The target was a bacterial L-2-amino-thiazoline-4-carboxylic acid hydrolase.

Target sequence: MIKNKSEFKGRHIEDMRNAFEHRALWLYVLYKEAVSAGLSEDFARKAIKKCGNFHGAHKFTHTDDFEIFHKEFVNDNVKDIFQMEDTCTERDLSVDFHYCPLVSAWKKIGASDDEIALLCDIAMDGDRGICEVLGLDFKLGKTIAKGDPICEIRIKQPNKHNTES

Starting nanobody (VHH), numbered sequentially along the chain: QLQLQESGPGLVKPSETLSLTCTVSGGSVDDVRYLWGWIRQPPGKGLEWIGHIFNGEFTEYNPSLENRVTISVDTSKNQFSLKLSSVTAADTAVYYCARGRPAGPGEFYLDYRGQGTLVTVSS

Predicted complex (target, then binder):
């Protein structure tokens, strides 16, 4: 059973959550149209990863200082939007999400539990794409979309012993 | 190990399209860590950035040239190309293909370039 309860964080955060919900609707309807046209989920995964590649290349500072990545990835707005709790060490970032506006939107429009779990994983291809460009290792653990109490994102900076020139 | 080799006609008539290809070896044009671009050096002048392509699709061009420039990728041949339309004598230059790296929002730098090829625009 999916449990996804938000806490009010002010009008600005609610407006941003509404924008994420609108984005979730677009992903859902595009996915459903693609499936009805005989395409697999791979269509959506490739598209979302390409968006993540663009963001990783153009919206992040490219540096070996992992604390800079931490600050850019977990900024104050997204922290409130997703009700995140994060811990960052020199090379490891752990982020726990206690709310997801995408899941909330998919529940409202009547997506099945299986569809919600799949669309959540597809949406994570954006973060996988960011990490691909930045040379970081991404792992998704528990998810609210699968009925877990939180979403778990774990990102690691590999040892830089063999730096590419 | 990485090598970039320019190829294409060295003489182009005014008003025609200049077309160059860069063949990449020791690397891949679809490697999402890199940008693939073109620079040129007109006689007696400094280097001028023409543009680059990222992820085979996202282009950025020098505003002074953007209406005449197309950069594209052919992943099956591990190549990227430059087309510069409506050339004049001012487009005579040594043209270099190059690999770049993103550095931050709106920032990049070039870390490799080819040997260059002279393209002369003449009747």
């Amino acid at each position: 059973m999916i449990k996804n309860k938000s806490e009010f964080k002010g009008r600005h955060i609610e407006d941003m959550r509404n924008a994420f919900e609108h984005r979730a609707l677009w992903l859902y309807v595009l996915y459903k149209e693609a499936v009805s046209a005989g395409l697999s989920e791979d269509f959506a995964r490739k598209a979302i990863k390409k968006c993540g590649n663009f963001h990783g290349a153009h919206k992040f500072t490219h540096t070996d200082d992992f604390e800079i990545f931490h600050k850019e990835f977990v900024n104050d707005n997204v922290k409130d939007i997703f009700q995140m709790e994060d811990t960052c060490t020199e090379r490891d970032l752990s982020v726990d999400f206690h709310y997801c506006p995408l899941v909330s939107a998919w529940k409202k429009i009547g997506a099945s539990d299986d569809e919600i779990a799949l669309l959540c994983d597809i949406a994570m291809d954006g973060d996988r794409g960011i990490c691909e460009v930045l040379g970081l290792d991404f792992k998704l653990g528990k998810t609210i979309a699968k009925g877990d109490p939180i979403c778990e994102i774990r990102i690691k900076q590999p040892n830089k012993h063999n730096t590419e020139s | 190990q990485l090598q970039l080799q320019e190829s294409g006609p060295g003489l182009v008539k005014p008003s025609e399209t200049l077309s160059l290809t860069c063949t990449v070896s020791g690397g891949s044009v679809d490697d999402v860590r890199y940008l693939w671009g073109w620079i040129r050096q007109p006689p007696g002048k400094g280097l001028e950035w023409i543009g680059h392509i990222f992820n085979g699709e996202f282009t950025e061009y020098n505003p002074s040239l953007e209406n005449r420039v197309t950069i594209s990728v052919d992943t099956s041949k591990n190549q990227f190309s430059l087309k510069l339309s409506s050339v004049t004598a001012a487009d005579t230059a040594v043209y270099y293909c190059a690999r770049g790296r993103p550095a931050g929002p709106g920032e990049f730098y070039l870390d490799y370039r080819g040997q260059g090829t002279l393209v002369t625009v003449s009747s």

All structures and binding outcomes described here were computational predictions, not measurements.

## Trial 1: Tyr109→Val

With Tyr109→Val in CDR3, the predicted hold of the binder on the target was essentially unchanged. Neither the aromatic ring nor the smaller, branched valine made a persistent target contact, which probably explained the tolerance. The starting design remained the reference, meaning the best design so far.

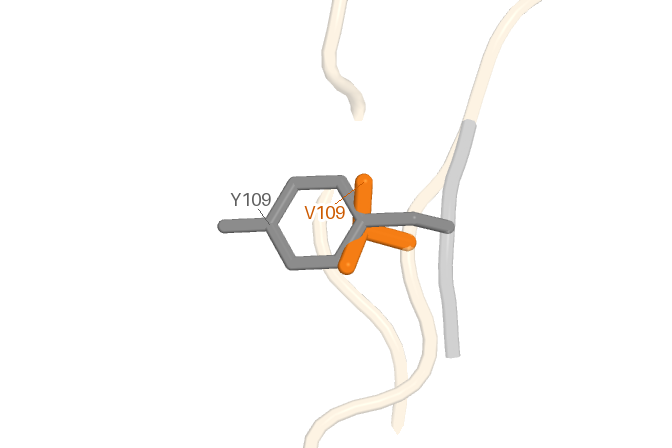
Binder mutation Tyr109→Val, with the old side chain in gray and the new in orange; target residues, blue in close-ups, were too distant to be drawn here. In every panel, a dashed line is a polar contact in that particular model; the text goes by what most predictions agree on, which may be fewer bonds.

## Trial 2: Asn55→Phe and Pro105→Lys

Combining Asn55→Phe in CDR2 with Pro105→Lys in CDR3 seemed to hurt predicted binding severely. In the reference, binder Asn55 hydrogen-bonded to target Asn53, while binder Pro105 grazed the target from His58 to Thr61. A phenylalanine side chain cannot form that hydrogen bond, but the variant could not be placed reliably, and the two effects were not separated. Neither mutation was kept.

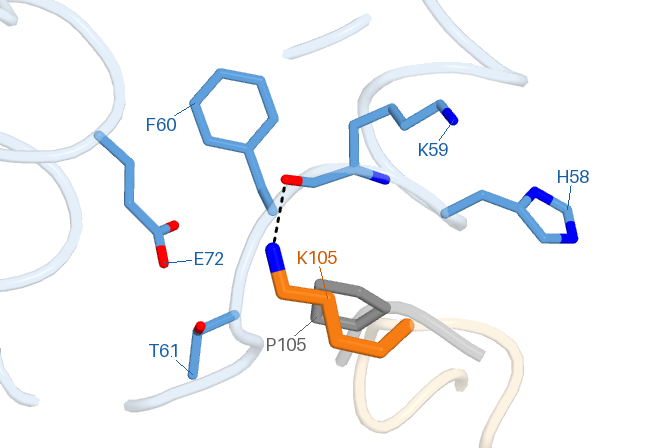
Binder Pro105→Lys with target His58, Lys59, Phe60, Thr61 and Glu72.

## Trial 3: Glu57→Asp

The Glu57→Asp variant in CDR2 was judged inconsequential for predicted binding. Glutamate had both lain against target Lys50 and formed a salt bridge with it. The shorter aspartate preserved the charge pairing, while binder Asn55 took up packing against the lysine, possibly compensating for the reduced reach. Glu57 was retained.

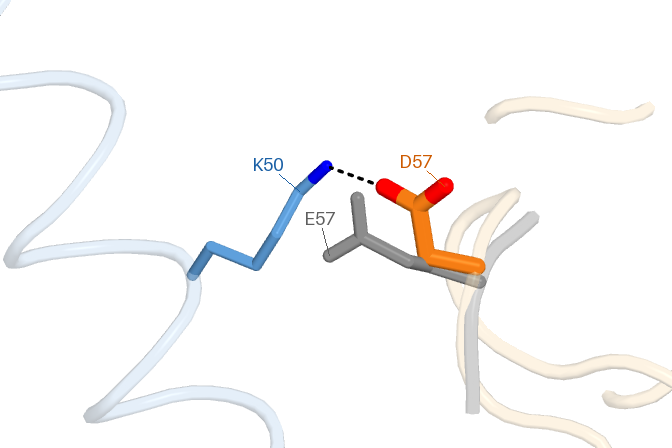
Binder Glu57→Asp with target Lys50.

## Trial 4: Phe58→Glu

Versus the reference, Phe58→Glu in CDR2 was predicted to bind worse. The binder's phenylalanine had rested against Lys50 and Phe54 on a target helix, and no dependable binding geometry emerged with glutamate. Although a carboxylate could in principle pair with the lysine, the nonpolar contact apparently mattered more. The mutation was discarded.

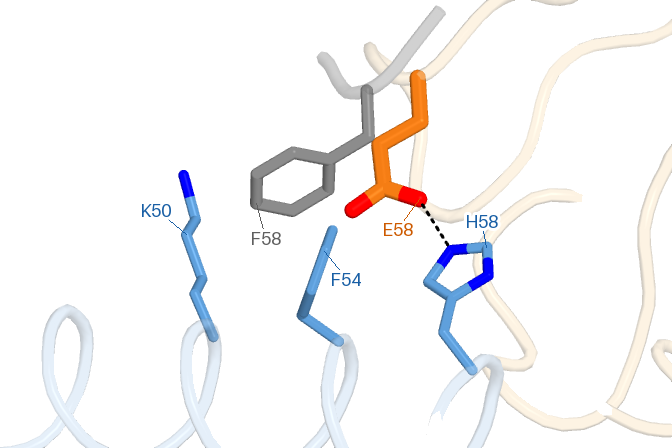
Binder Phe58→Glu with target Lys50, Phe54 and His58.

## Trial 5: Asp111→Gly

The Asp111→Gly mutant was expected to bind the target much as the reference did. This CDR3 aspartate only brushed the target's terminal Ser165, and glycine made no lasting contact. The acidic side chain therefore appeared to contribute little, and the reference stayed the same.

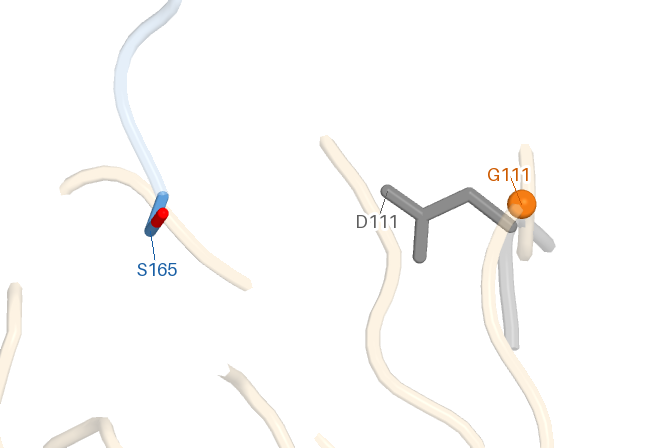
Binder Asp111→Gly with target Ser165.

## Trial 6: Phe58→Tyr

With Phe58→Tyr, the binder's modelled hold on the target loosened sharply. Tyrosine added only a hydroxyl to the CDR2 ring that had contacted target Lys50 and Phe54, yet the binder no longer adopted a well-defined pose. Crowding or burial of an unpaired polar group was a possible cause, though no contacts were available to confirm it. Binder Phe58 was retained.

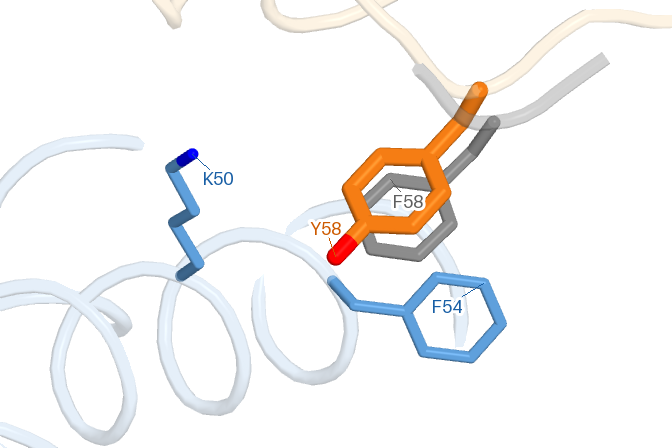
Binder Phe58→Tyr with target Lys50 and Phe54.

## Trial 7: Phe54→Tyr

The Phe54→Tyr mutation in the binder's CDR2 seemed to help predicted binding. Phenylalanine had packed against target Asn53 and Ala57. Tyrosine preserved both contacts, reached target His58 and formed a hydrogen bond to the backbone of target Asn53. Here the added hydroxyl had a partner, which plausibly repaid the cost of removing it from water. This variant became the reference.

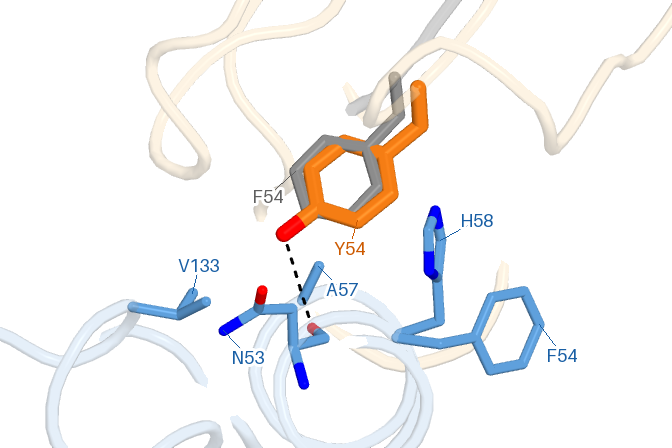
Binder Phe54→Tyr with target Asn53, Phe54, Ala57, His58 and Val133.

## Trial 8: Tyr54→Phe and Pro102→Leu

The variant carrying Tyr54→Phe in CDR2 and Pro102→Leu in CDR3 was judged strongly detrimental to predicted binding. It gave no trustworthy pose. The reversion removed the hydroxyl favored in trial 7, while leucine replaced a proline that had lain against target Ala57 and His62 and made a backbone hydrogen bond to the latter. Losing that compact, rigid ring may have added to the cost, but this was not isolated. Both mutations were rejected.

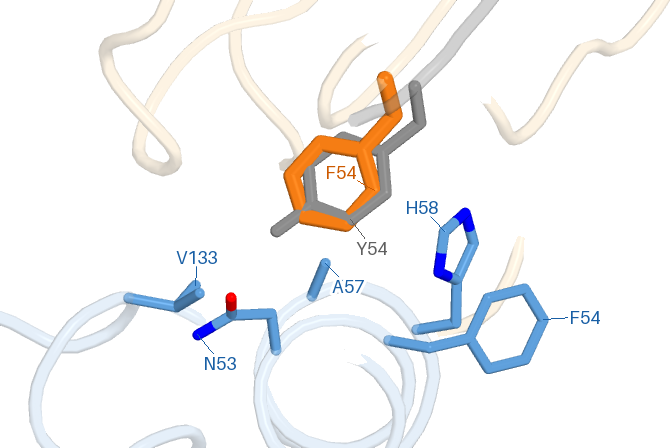
Binder Tyr54→Phe with target Asn53, Phe54, Ala57, His58 and Val133.

## Trial 9: Gly100→Leu

Compared with the reference, Gly100→Leu in CDR3 was predicted to bind better. Neither residue consistently touched the target, but contacts changed further along the loop. Binder Pro105 settled against target Phe60, binder Gly106 formed a main-chain hydrogen bond with the backbone of target His58, and binder Phe108 packed against the same histidine. Binder Pro102 lost its backbone hydrogen bond to target His62.

Leucine allows fewer backbone conformations than glycine, so it may have acted indirectly by favoring a loop shape that fitted the target. It was carried forward with Tyr54.

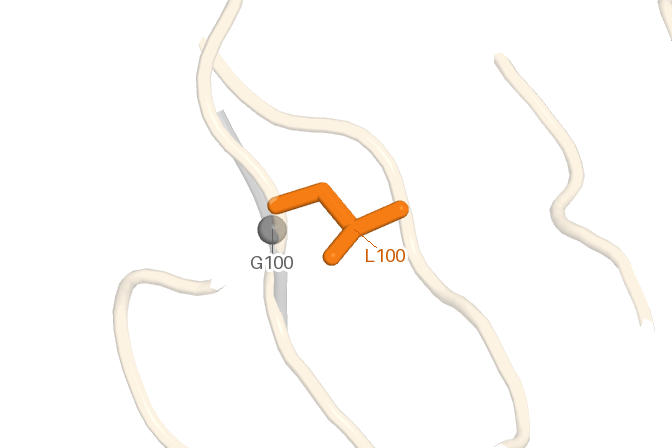
Binder Gly100→Leu, with no target residue near enough to be drawn.

## Trial 10: Pro105→Lys

The Pro105→Lys mutant was expected to bind about as avidly as the reference. Lysine at this CDR3 position maintained packing with target Lys59 and Phe60, and exchanged the contact with target Thr61 for packing and a salt bridge with target Glu72. The new charge pair may merely have offset the lost contact and rigidity. This tolerance pointed toward Asn55→Phe as the liability in trial 2, although the reference had since changed. Pro105 was retained.

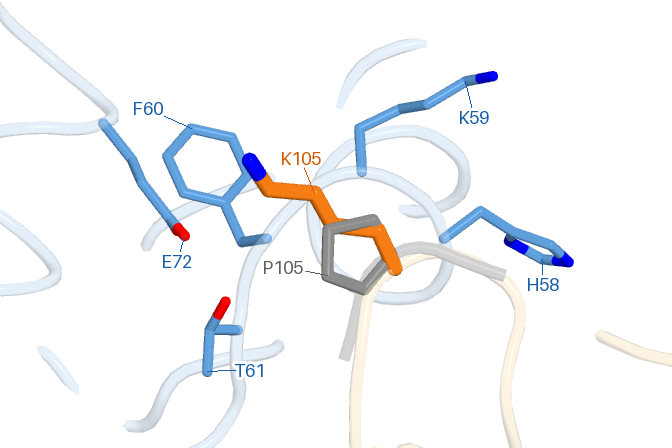
Binder Pro105→Lys alongside target His58, Lys59, Phe60, Thr61 and Glu72.

## Trial 11: Gly106→Ile

With Gly106→Ile in CDR3, the computed hold on the target loosened greatly. The backbone-to-backbone hydrogen bond with target His58 survived, so the contacts did not explain the decline. Glycine can adopt backbone angles that are unfavorable for a β-branched residue, making loop strain one possibility. The mutation was discarded.

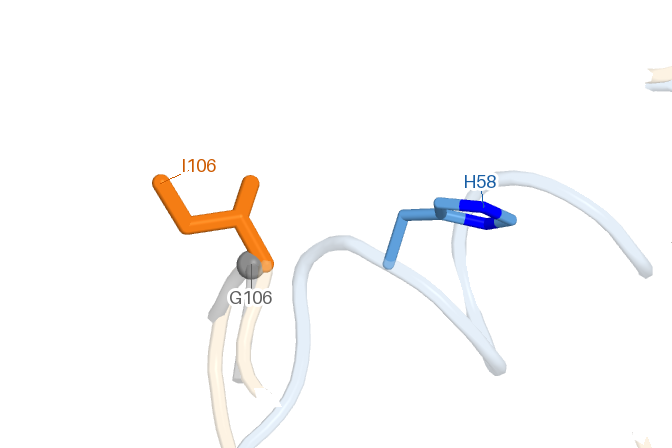
Binder Gly106→Ile with target His58.

## Trial 12: Leu35→Phe

The Leu35→Phe mutation in CDR1 seemed to do little to predicted binding. Leucine had only skimmed target His58, whereas the larger ring packed against it. However, binder Gly106 and Phe108 lost their interactions with that histidine, and binder Pro105 lost its packing against target Phe60. CDR1 apparently gained its contact at the expense of CDR3, and Leu35 was retained.

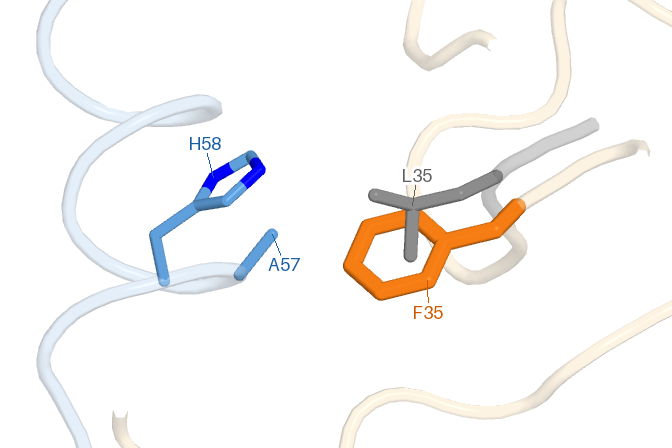
Binder Leu35→Phe with target Ala57 and His58.

## Trial 13: Tyr54→Leu and Ala103→Asn

The combination of Tyr54→Leu in CDR2 and Ala103→Asn in CDR3 was rated highly detrimental to modelled binding. Leucine lacked the tyrosine's hydrogen bond and made only glancing contact with target Asn53, Phe54, Ala57 and His58. Asparagine scarcely met target His62, with which alanine had shared a main-chain hydrogen bond.

Binder Pro105 also lost packing with target Lys59 and Phe60, and binder Gly106 lost its bond to target His58. New interactions from binder Arg33, Asn55 and Pro102 evidently did not compensate. Neither mutation could be blamed individually, and neither was kept.

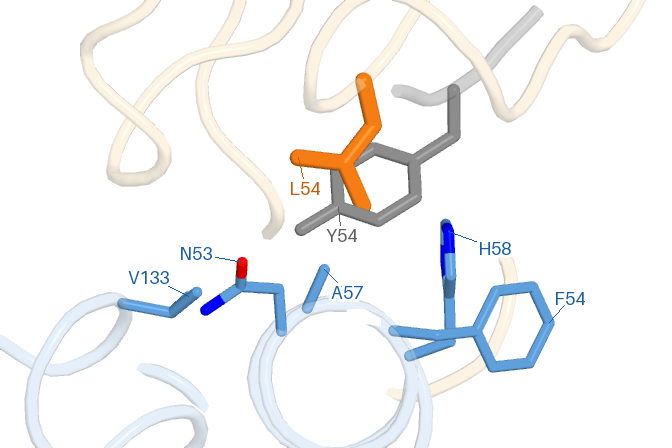
Binder Tyr54→Leu with target Asn53, Phe54, Ala57, His58 and Val133.

## Trial 14: Glu57→Ile and Gly104→Leu

Versus the reference, the variant with Glu57→Ile in CDR2 and Gly104→Leu in CDR3 was predicted to bind better. Isoleucine gave up the salt bridge and only grazed target Lys50, against which binder Phe58 also stopped packing. Leucine lightly touched target Phe60 and Thr61, much as glycine had.

These contacts did not account for the gain. Replacing another glycine might have steadied CDR3, but neither mutation was tested alone. Both entered the reference.

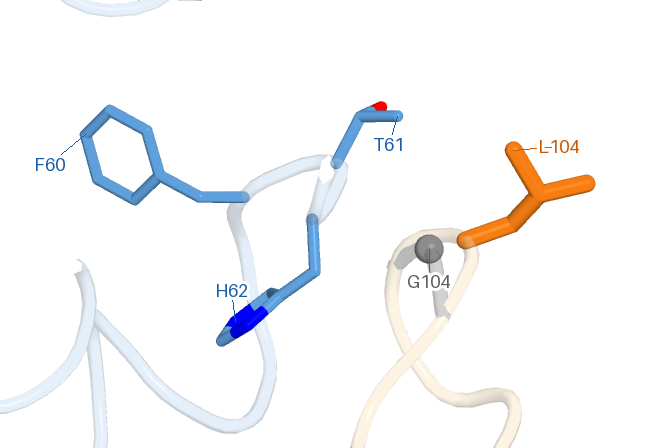
Binder Gly104→Leu with target Phe60, Thr61 and His62.

## Trial 15: Ala103→Glu

The Ala103→Glu mutant was expected to bind about as well as the reference. Both CDR3 residues hydrogen-bonded to target His62 backbone to backbone, which probably explained why a longer, charged side chain was accommodated. Tolerance of every side chain could not be assumed, since the double mutant containing Asn103 had lost this bond. Ala103 was retained.

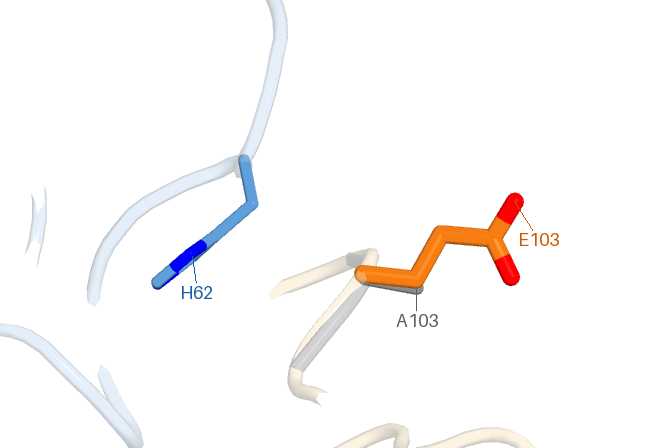
Binder Ala103→Glu with target His62.

## Trial 16: Pro102→Glu and Leu104→Ile

With Pro102→Glu and Leu104→Ile, both in CDR3, the predicted hold on the target loosened markedly. Glutamate replaced the proline's packing against target Ala57 and His62 with packing and a hydrogen bond at target His58, plus a backbone bond to target His62. Isoleucine made no stable contact.

Binder Tyr54 lost packing with target Phe54 and His58, while binder Pro105 traded target Thr61 for His58. The extra polar bonds may thus have come at the price of a poorer overall fit, though the mutations' roles were unresolved. Both were rejected.

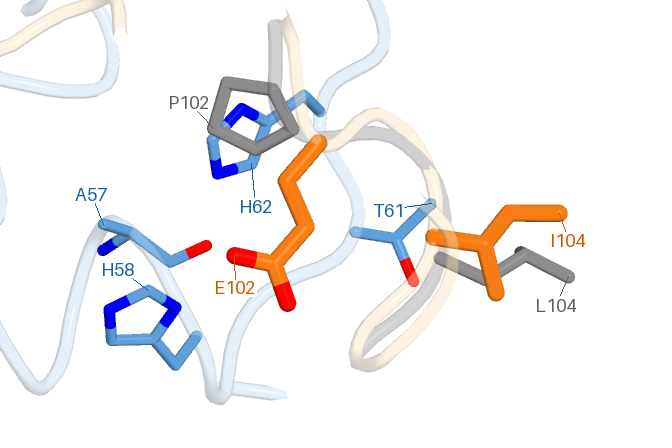
Binder Pro102→Glu and Leu104→Ile with target Ala57, His58, Thr61 and His62.

## Trial 17: Phe58→Met

The Phe58→Met mutation in CDR2 seemed to hurt predicted binding. Methionine still lay against target Phe54, so a missing contact was not the explanation. A flexible thioether chain may have matched the target's ring less well than a flat, rigid aromatic group did. The mutation was not adopted.

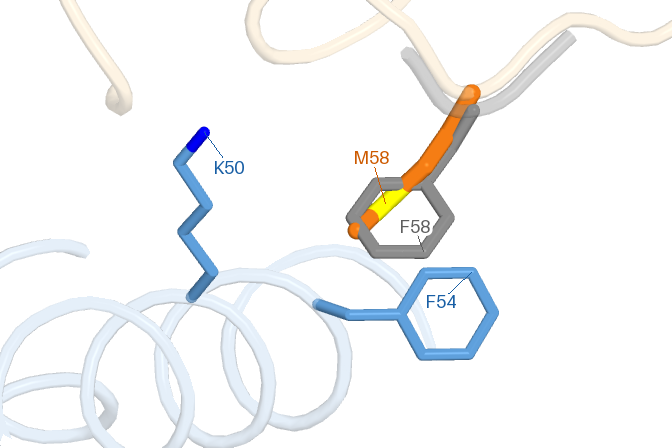
Binder Phe58→Met with target Lys50 and Phe54.

## Final design and target preferences

The best design, from trial 14, carried Phe54→Tyr, Glu57→Ile, Gly100→Leu and Gly104→Leu. It was predicted to bind far better than the starting nanobody, and its interface was modelled with confidence.

Final sequence: QLQLQESGPGLVKPSETLSLTCTVSGGSVDDVRYLWGWIRQPPGKGLEWIGHIYNGIFTEYNPSLENRVTISVDTSKNQFSLKLSSVTAADTAVYYCARLRPALPGEFYLDYRGQGTLVTVSS

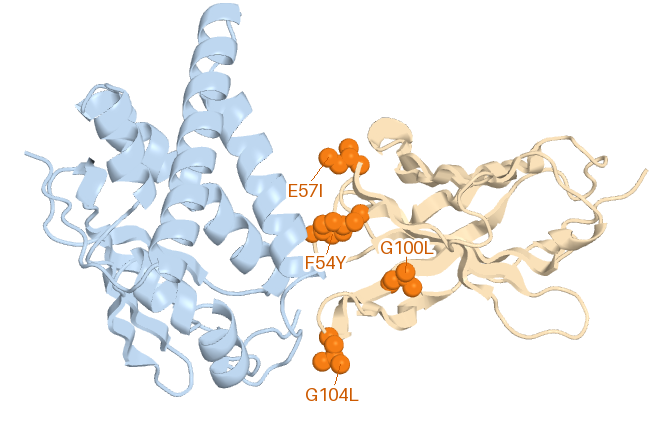
The final complex, with the target in pale blue, the binder in pale orange and side chains differing from the start as orange spheres.

Against the target's helices, the predictions favored two distinct aromatic residues in CDR2. Binder position 54 preferred tyrosine, which covered target Asn53, Phe54, Ala57 and His58 and bonded to the Asn53 backbone. Position 58 preferred phenylalanine, set against target Phe54. Beside them, the binder's polar Asn55 hydrogen-bonded to target Lys50 and Asn53, while its nonpolar Val32, never varied, contacted target Asn53, Glu132 and Val133.

Along target Ala57 to His62, the predictions favored a CDR3 that combined packing from Pro102, Pro105 and Phe108 with backbone hydrogen bonds from Ala103 and Gly106. Leucine was preferred to glycine at binder position 100, probably for loop shape, whereas Ile57 and Leu104 were supported only as a pair. Position 103 tolerated glutamate and position 105 lysine, but salt bridges to target Lys50 or Glu72 appeared dispensable.

The predictions disfavored glutamate, tyrosine or methionine at binder position 58 and isoleucine at 106. Replacing Tyr54 also appeared best avoided, as did replacing Asn55 or Pro102, although the evidence for those two came only from double mutants.